# Designing a minibinder for 5-formyltetrahydrofolate cyclo-ligase

Our target is 5-formyltetrahydrofolate cyclo-ligase from Alphaproteobacteria.

Target sequence: MKIDNLKSNQRKIFLKLRSKIKKKNLNAESKIVENLKNFNYLDKFEIVASFISINSEISMIKLNDFLLSNGKKLCLPVIKNDSLIFRQYEIGNDLKKGKFNIPEPHENKPELVPDLIFTPCLAFDEKGYRLGYGGGFYDKTFKKFNKENHNFNSIIVAFEDQKVDNVIIDANDMKVDYMLTEKKVYKSK

Starting binder: DDDDDDDLTDEEREEALRIFLQNIQTVARYLKRYSGDDDDDDEDLEEVRKYYQKAQKALEKFQQ

Computed backbone of the complex, before any changes:
């Protein structure tokens, strides 16, 4: 059995699990805001890349509102080639459907380069590795930013029960700095 | 499908299979915990069991 087949099979299984978790955790979107308020380093960051939740992802609506009300510039991912760029977002902006029907800002919005990046996942581990949807867009973007010597930090935003002991990784997988769940915010090991 | 990890060693493939089995067990435990009257729960657990058996058989080949 090849590694890519294992990752693909895991994606299917964790997607089903995340759907069950979301149904039982309707207050999670408020709890991640409460936990982010306890994150002492938030004041260091000015430009925050967030995401619009799709499918069974933990809802980012309240967190995105909080970031804007806390004086942050917010941006959202746009798939460009094999990685991401980020365009400015404000509450109430119309979004268009991008690749894979992911909502994205219109092309007339300024491109921003974030210093903090929130990322979704299907599963994650304590080391900060995540199982994503298979496109590797965040991993390739993190590699691009590192190559450009751009300083940034990254945070997985997920339900706590998406955590596993170990994510299957290869040389292309990039770890994040922190995890934010409905239970807590904590640094990757 | 192009798979960038086709060049993995047998040790790396064995480790990935061991991690997969651990993660499948974790998912099965949570699916049972989150279970309700949803008919999809029975199909989900059967699919998880099928993936587990296939990976366990693949892992046994490395232990010969």
């Amino acid at each position: 059995m090849k590694i890519d087949n294992l990752k693909s099979n895991q994606r299917k299984i964790f997607l089903k699990l995340r759907s069950k978790i979301k149904k039982k955790n309707l207050n999670a979107e408020s709890k991640i805001v409460e936990n982010l308020k306890n994150f002492n380093y938030l004041d260091k960051f000015e430009i925050v890349a967030s995401f619009i939740s799709i499918n069974s992802e933990i809802s980012m609506i309240k967190l995105n509102d909080f970031l804007l009300s806390n004086g942050k510039k917010l941006c959202l991912p746009v798939i460009k080639n094999d990685s991401l760029i980020f365009r400015q977002y404000e509450i109430g902006n119309d979004l268009k459907k991008g690749k894979f029907n992911i909502p994205e800002p219109h092309e007339n919005k300024p491109e921003l380069v974030p210093d903090l990046i929130f990322t979704p996942c299907l599963a994650f581990d304590e080391k900060g590795y995540r199982l994503g949807y298979g496109g590797g867009f965040y991993d390739k973007t993190f590699k691009k930013f590192n190559k450009e010597n751009h300083n940034f930090n990254s945070i997985i935003v997920a339900f706590e029960d998406q955590k596993v002991d170990n994510v299957i990784i290869d040389a292309n997988d990039m770890k994040v700095d922190y995890m934010l769940t409905e239970k807590k915010v904590y640094k990757s090991k | 499908d192009d798979d960038d990890d086709d060049d993995l060693t047998d040790e790396e493939r064995e480790e990935a299979l061991r991690i997969f089995l651990q993660n499948i067990q974790t998912v099965a435990r949570y699916l049972k915990r989150y279970s309700g009257d949803d008919d999809d729960d029975d199909e989900d657990l059967e699919e998880v069991r099928k993936y587990y058996q296939k990976a366990q058989k693949a892992l046994e080949k490395f232990q010969q």

Every structure and binding effect we discuss is a computer prediction rather than a measurement.

## Leucine 31 to tyrosine

We begin in the binder's first helix, where Leu31 rests against the target's Leu17. With tyrosine here, predicted binding is about the same, so we keep the starting design as the parent.

The ring reaches the target's Lys16, Leu17 and Lys20 and hydrogen-bonds to its Ile13 backbone. The binder's Val27 and Val48 each lose a contact, which may offset those gains.

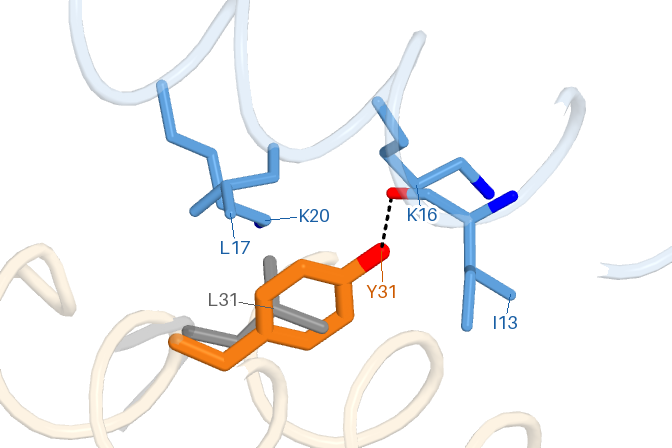
Leucine 31 to tyrosine near target Ile13, Lys16, Leu17 and Lys20, with the old side chain gray, the new one orange and target residues blue. The close-ups each come from a single predicted structure, whose polar contacts are dashed; the text counts only contacts that most of the models share.

## Leucine 31 to methionine

Now we give that same neighbor of the target's Leu17 a methionine. This variant is predicted to bind better and becomes the parent.

Met31 lies against the target's Lys16, Leu17 and Lys20. The binder's Asp44 also settles against Lys20, while its Asp38 loses its salt bridges. Tyrosine reached these residues too, so the difference may be fit: flexible methionine could follow the lysines' hydrocarbon stems without displacing nearby valines.

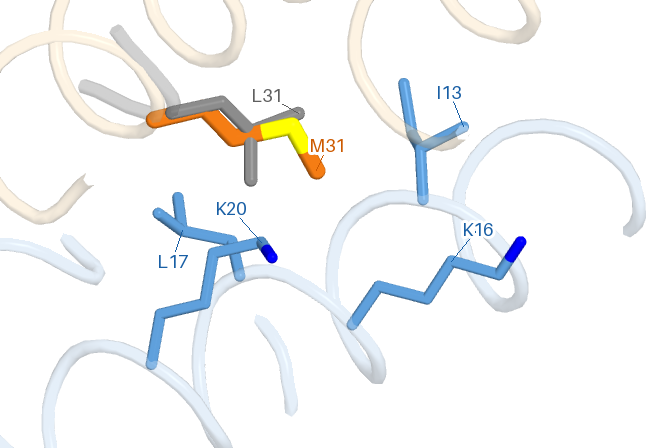
Leucine 31 to methionine, with target Ile13, Lys16, Leu17 and Lys20.

## Leucine 8 to isoleucine, leucine 17 to arginine, isoleucine 24 to valine, aspartate 44 to tyrosine

In the parent, Leu8, Leu17 and Ile24 touch the target's Ile3, Leu6 and Ile13, respectively. Asp44, in the second helix, forms salt bridges with target Lys16 and Lys20. Mutated together, they give a design predicted to bind far worse, and we drop it.

Ile8 keeps its partner, but Val24 only grazes Ile13, and Arg17 trades Leu6 for a hydrogen bond to the target's Met1 backbone. Tyr44 contacts Ile13 and Lys16 but cannot form salt bridges. Lost charge pairing and hydrophobic contact are both plausible causes.

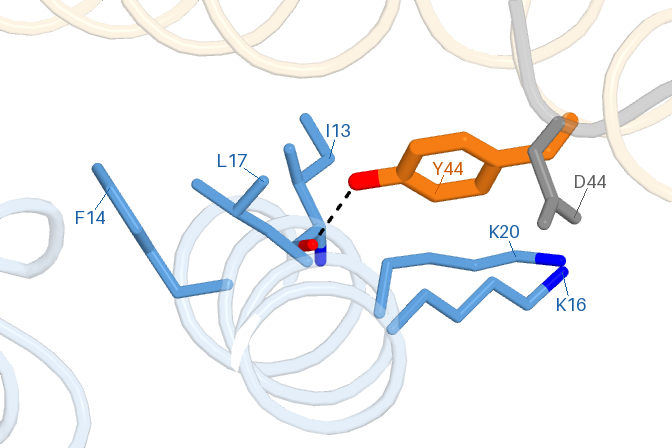
Aspartate 44 to tyrosine, with target Ile13, Phe14, Lys16, Leu17 and Lys20.

## Arginine 13 to glycine, arginine 33 to tyrosine, tyrosine 34 to leucine, aspartate 44 to asparagine

The binder's Arg13 brushes the target's Met1, and Arg33 pairs with its Asp161. Tyr34 hydrogen-bonds to Asp161 and lies along target Lys20, Ile21 and Lys24, while Asp44 bridges Lys16 and Lys20. This variant is also predicted to bind much worse, so the parent stays.

Gly13 and Tyr33 make no lasting contact, Leu34 loses Asp161, and Asn44 hardly reaches the lysines. Stripping away these polar interactions probably hurts, and glycine may weaken the helix, but we cannot single out one mutation.

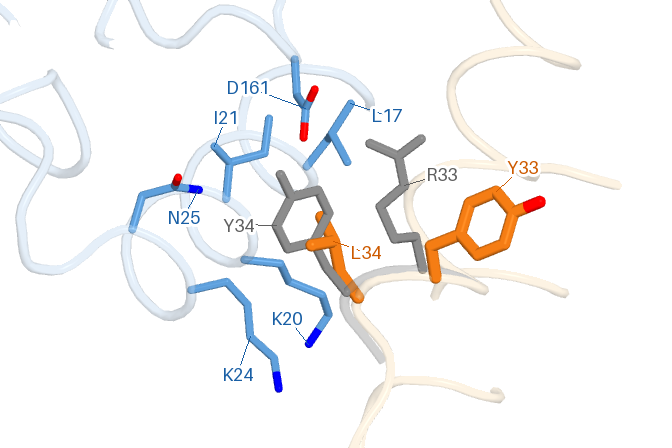
Tyrosine 34 to leucine and arginine 33 to tyrosine, with target Leu17, Lys20, Ile21, Lys24, Asn25 and Asp161.

## Aspartate 1 to glycine

Asp1 opens the binder's N-terminal loop and has no stable partner on the target. Glycine leaves predicted binding essentially unchanged, and we set it aside. It finds no partner either, which likely explains the indifference.

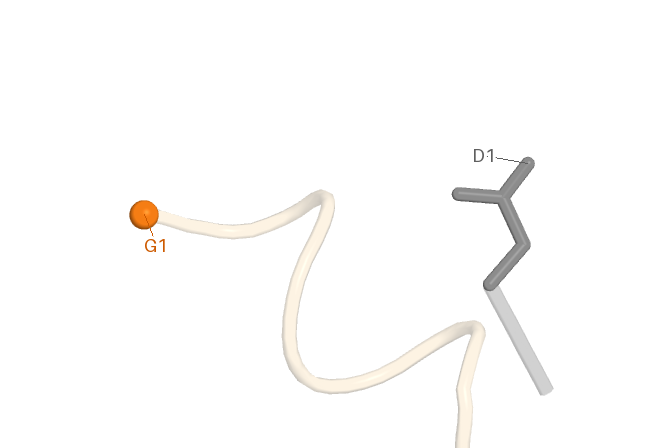
Aspartate 1 to glycine, with the old binder laid onto the new pose and no target residue close enough to draw.

## Tyrosine 51 to glutamate

In the second helix, Tyr51 leans on the target's Asn9 and Ile13. The glutamate variant is predicted to bind about as well, and the parent stands. Glu51 retains only Ile13, suggesting that the ring and its Asn9 contact add little.

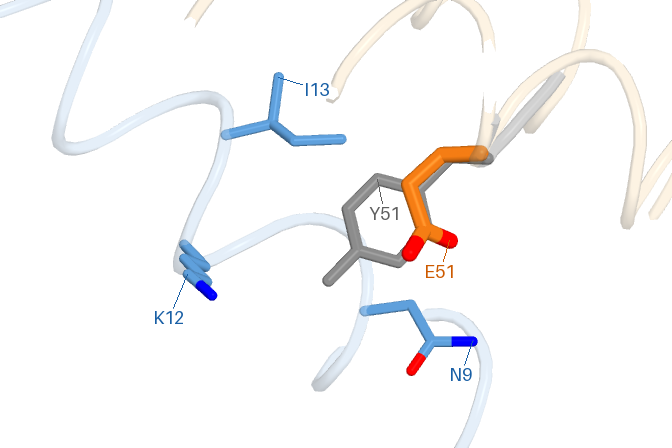
Tyrosine 51 to glutamate, with target Asn9, Lys12 and Ile13.

## Aspartate 4 to proline

Back in the loop, Asp4 makes no consistent target contact. Proline makes no real difference to predicted binding and is not kept. It may stiffen the backbone, but it gains no partner here.

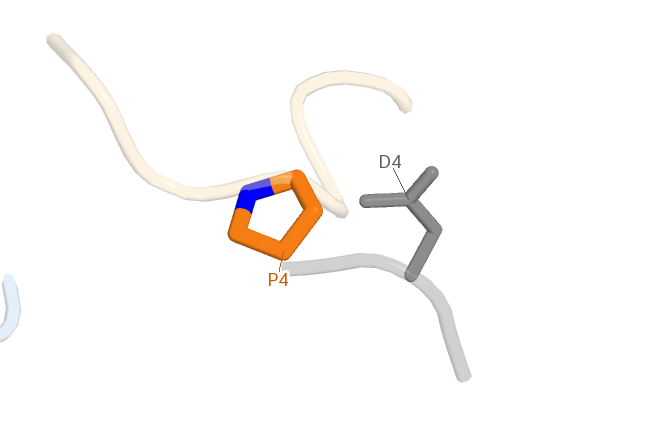
Aspartate 4 to proline, with the old binder laid onto the new pose and no target residue near enough to show.

## Alanine 16 to isoleucine

Ala16, in the first helix, only skims the target's Ile3, Leu6 and Ile168. With isoleucine, predicted binding holds level, so we retain alanine.

The larger side chain meets Ile3 and Ile168 more fully, but the binder's Phe20 loses Ile168. One hydrophobic contact may simply replace another.

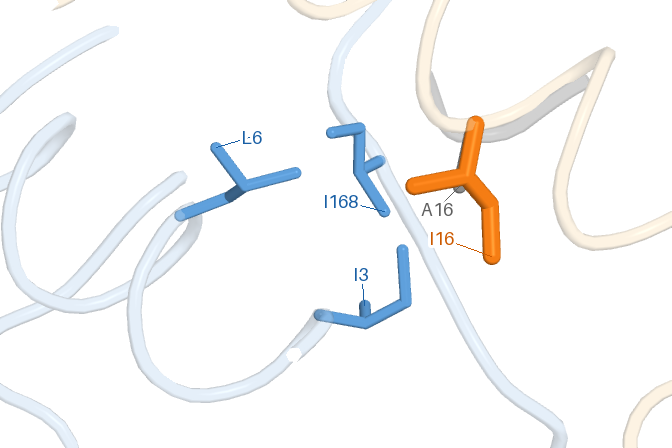
Alanine 16 to isoleucine, with target Ile3, Leu6 and Ile168.

## Leucine 17 to alanine

Next door, the binder's Leu17 sits against the target's Leu6. Shortened to alanine, it is predicted to bind worse, and we keep leucine.

Ala17 touches the target's Met1 instead. Arginine also gave up Leu6, so both results suggest that this hydrophobic pairing matters.

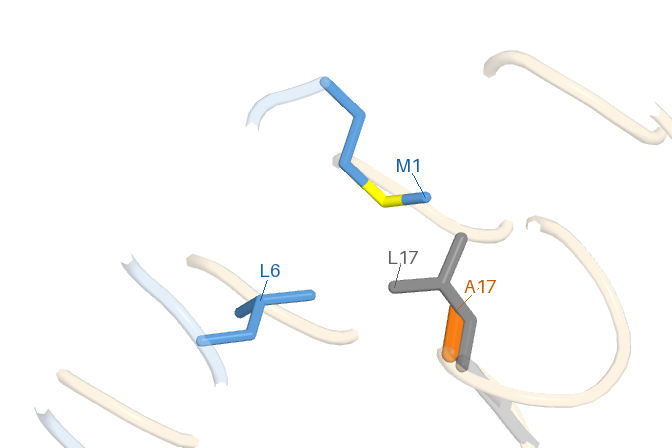
Leucine 17 to alanine, with target Met1 and Leu6.

## Alanine 16 to threonine, phenylalanine 20 to tryptophan, tyrosine 30 to glutamate, glutamate 47 to aspartate

Beside the lightly engaged Ala16, Phe20 covers the target's Leu6, Asn9, Gln10 and Ile168. Tyr30 touches target Leu17 and Asp161, and Glu47 pairs with Lys16. The combination is predicted to bind much like the parent, which we keep.

Thr16 meets Ile168, Trp20 adds Ile3 and Lys7 but loses Asn9, and Asp47 preserves the salt bridge. Glu30 puts negative charge near Asp161, so gains and penalties may cancel.

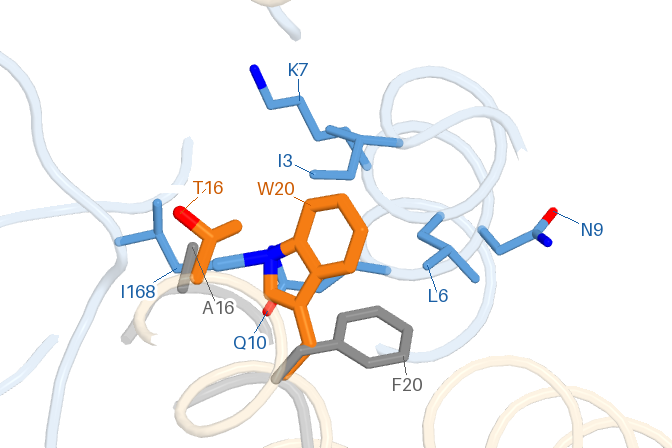
Phenylalanine 20 to tryptophan and alanine 16 to threonine, with target Ile3, Leu6, Lys7, Asn9, Gln10 and Ile168.

## Isoleucine 19 to phenylalanine

From the first helix, Ile19 contacts Asn166 and Ile168 in a target loop. Phenylalanine is predicted to bind neither better nor worse, and we pass it over.

The ring keeps both partners, and the binder's Gln22 gains a hydrogen bond to Asn166. Either hydrophobic shape apparently serves.

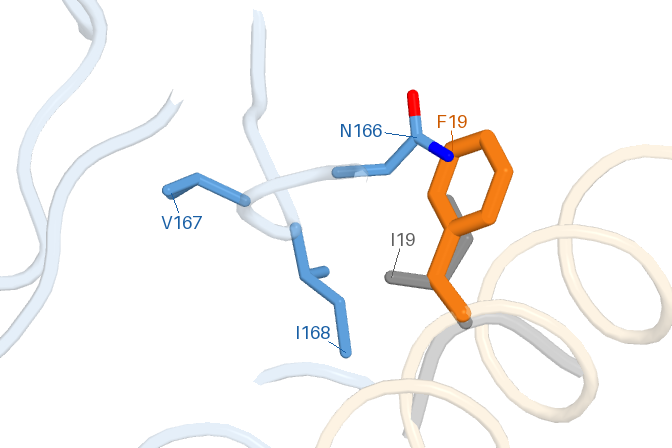
Isoleucine 19 to phenylalanine, with target Asn166, Val167 and Ile168.

## Isoleucine 24 to valine

This time we shorten Ile24, which touches the target's Ile13, on its own. Predicted binding is comparable, and the parent remains. Valine still reaches Ile13, so this mutation alone is unlikely to explain the earlier large drop.

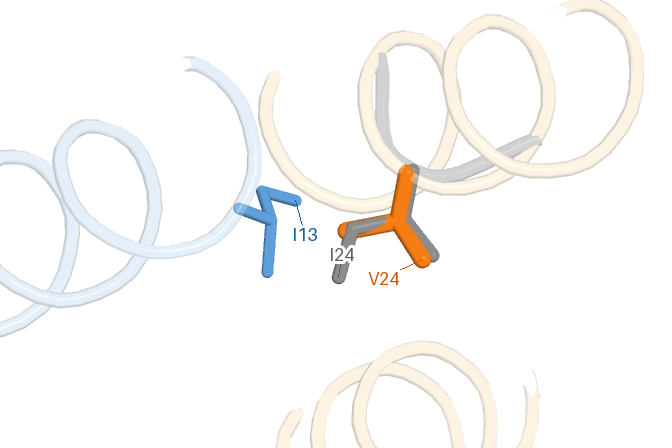
Isoleucine 24 to valine, with target Ile13.

## Valine 48 to glutamate

Val48 approaches the target's Ile13 from the second helix. Glutamate here is predicted to bind far worse, and valine stays.

Glu48 makes no stable contact, and the binder's Asp44 no longer nestles against target Lys20. The Tyr31 variant lost the Val48 contact harmlessly, so the likelier problem is putting a charge into this hydrophobic spot.

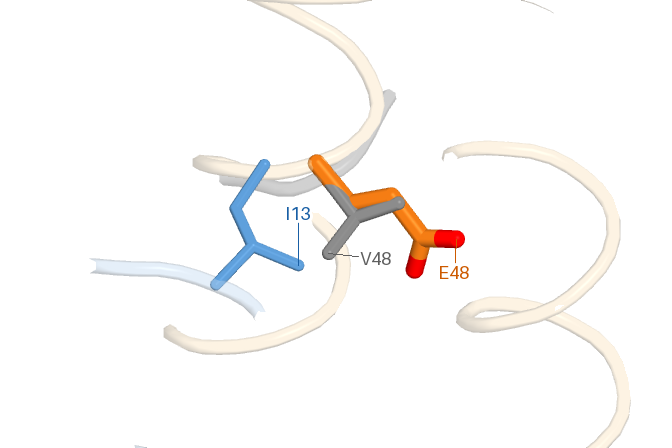
Valine 48 to glutamate, with target Ile13.

## Phenylalanine 20 to glutamine, isoleucine 24 to leucine, tyrosine 30 to alanine, tyrosine 51 to glutamate

Here we replace Phe20 by the target's Leu6 and Gln10, Ile24 and Tyr51 by its Ile13, and Tyr30 by its Leu17 and Asp161. Binding is predicted to be about the same, so none is carried forward.

Gln20 keeps only Gln10, Ala30 only Leu17, and Leu24 and Glu51 touch Ile13. The contacts don't explain why losing these rings costs so little.

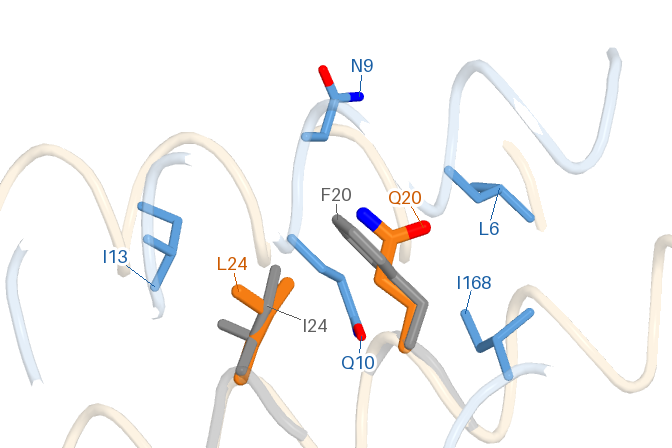
Phenylalanine 20 to glutamine and isoleucine 24 to leucine, with target Leu6, Asn9, Gln10, Ile13 and Ile168.

## Aspartate 2 to isoleucine, aspartate 4 to proline, phenylalanine 20 to histidine, tyrosine 30 to leucine

The loop's Asp2 and Asp4 have no regular partners. Phe20 lies on the target's Leu6, Asn9, Gln10 and Ile168, and Tyr30 on its Leu17 and Asp161. Together, these mutations are predicted to bind better, giving us a new parent.

His20 keeps Leu6 and Ile168 while hydrogen-bonding to Gln10, and Leu30 retains both partners. Ile2 grazes the target's Asn172, and Pro4 now meets its Asp170. The added hydrogen bonds may help, as may less negative charge near Asp170, but no mutation is isolated, and proline alone was neutral.

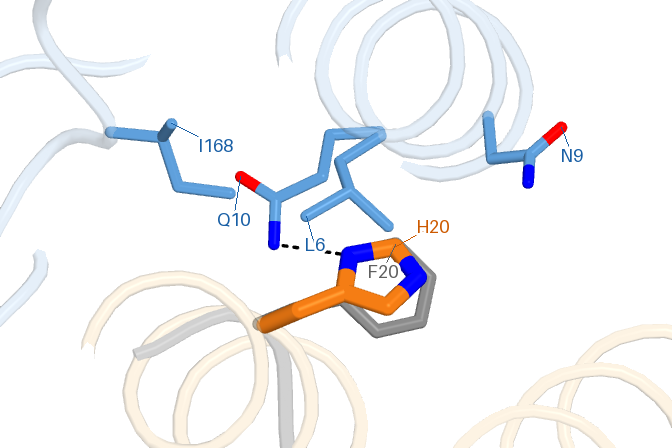
Phenylalanine 20 to histidine, with target Leu6, Asn9, Gln10 and Ile168.

## The resulting design

Our best design carries Ile2, Pro4, His20, Leu30 and Met31. It is predicted to bind better than the start, with a confidently modelled interface.

Final binder: DIDPDDDLTDEEREEALRIHLQNIQTVARLMKRYSGDDDDDDEDLEEVRKYYQKAQKALEKFQQ

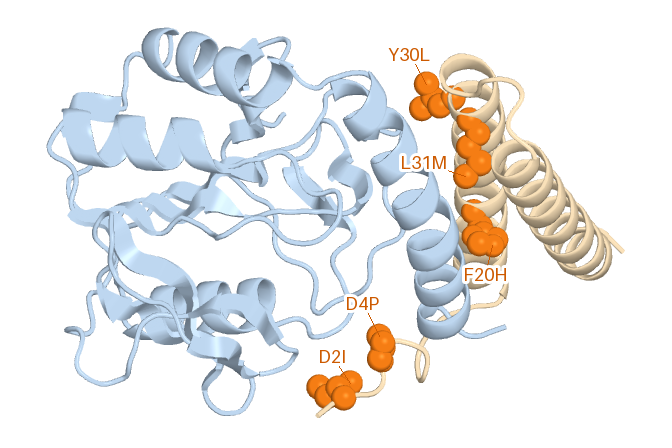
The whole final complex, with the target pale blue, the binder pale orange and side chains that differ from the start as orange spheres.

## What this target wants

The predictions favor hydrophobic side chains along the target's helical face: binder Leu17 against Leu6, Val48 against Ile13, and flexible Met31 across Lys16, Leu17 and Lys20. The binder's Val27 and Asn23 also contact this face, though neither was varied.

Around that core, they favor complementary polar groups: binder Asp41, Asp44 and an acid at 47 facing the lysines, Arg33 and Tyr34 facing Asp161, and histidine at 20 facing Gln10. Support here comes from modelled contacts and combined mutations, so it is less certain.

Binder positions 1, 4, 16, 19, 24, 30 and 51 tolerate the substitutions tried. Avoid charge at 48 and shrinking Leu17, and be wary of neutralizing Asp44 or giving up the bonds to the target's Asp161.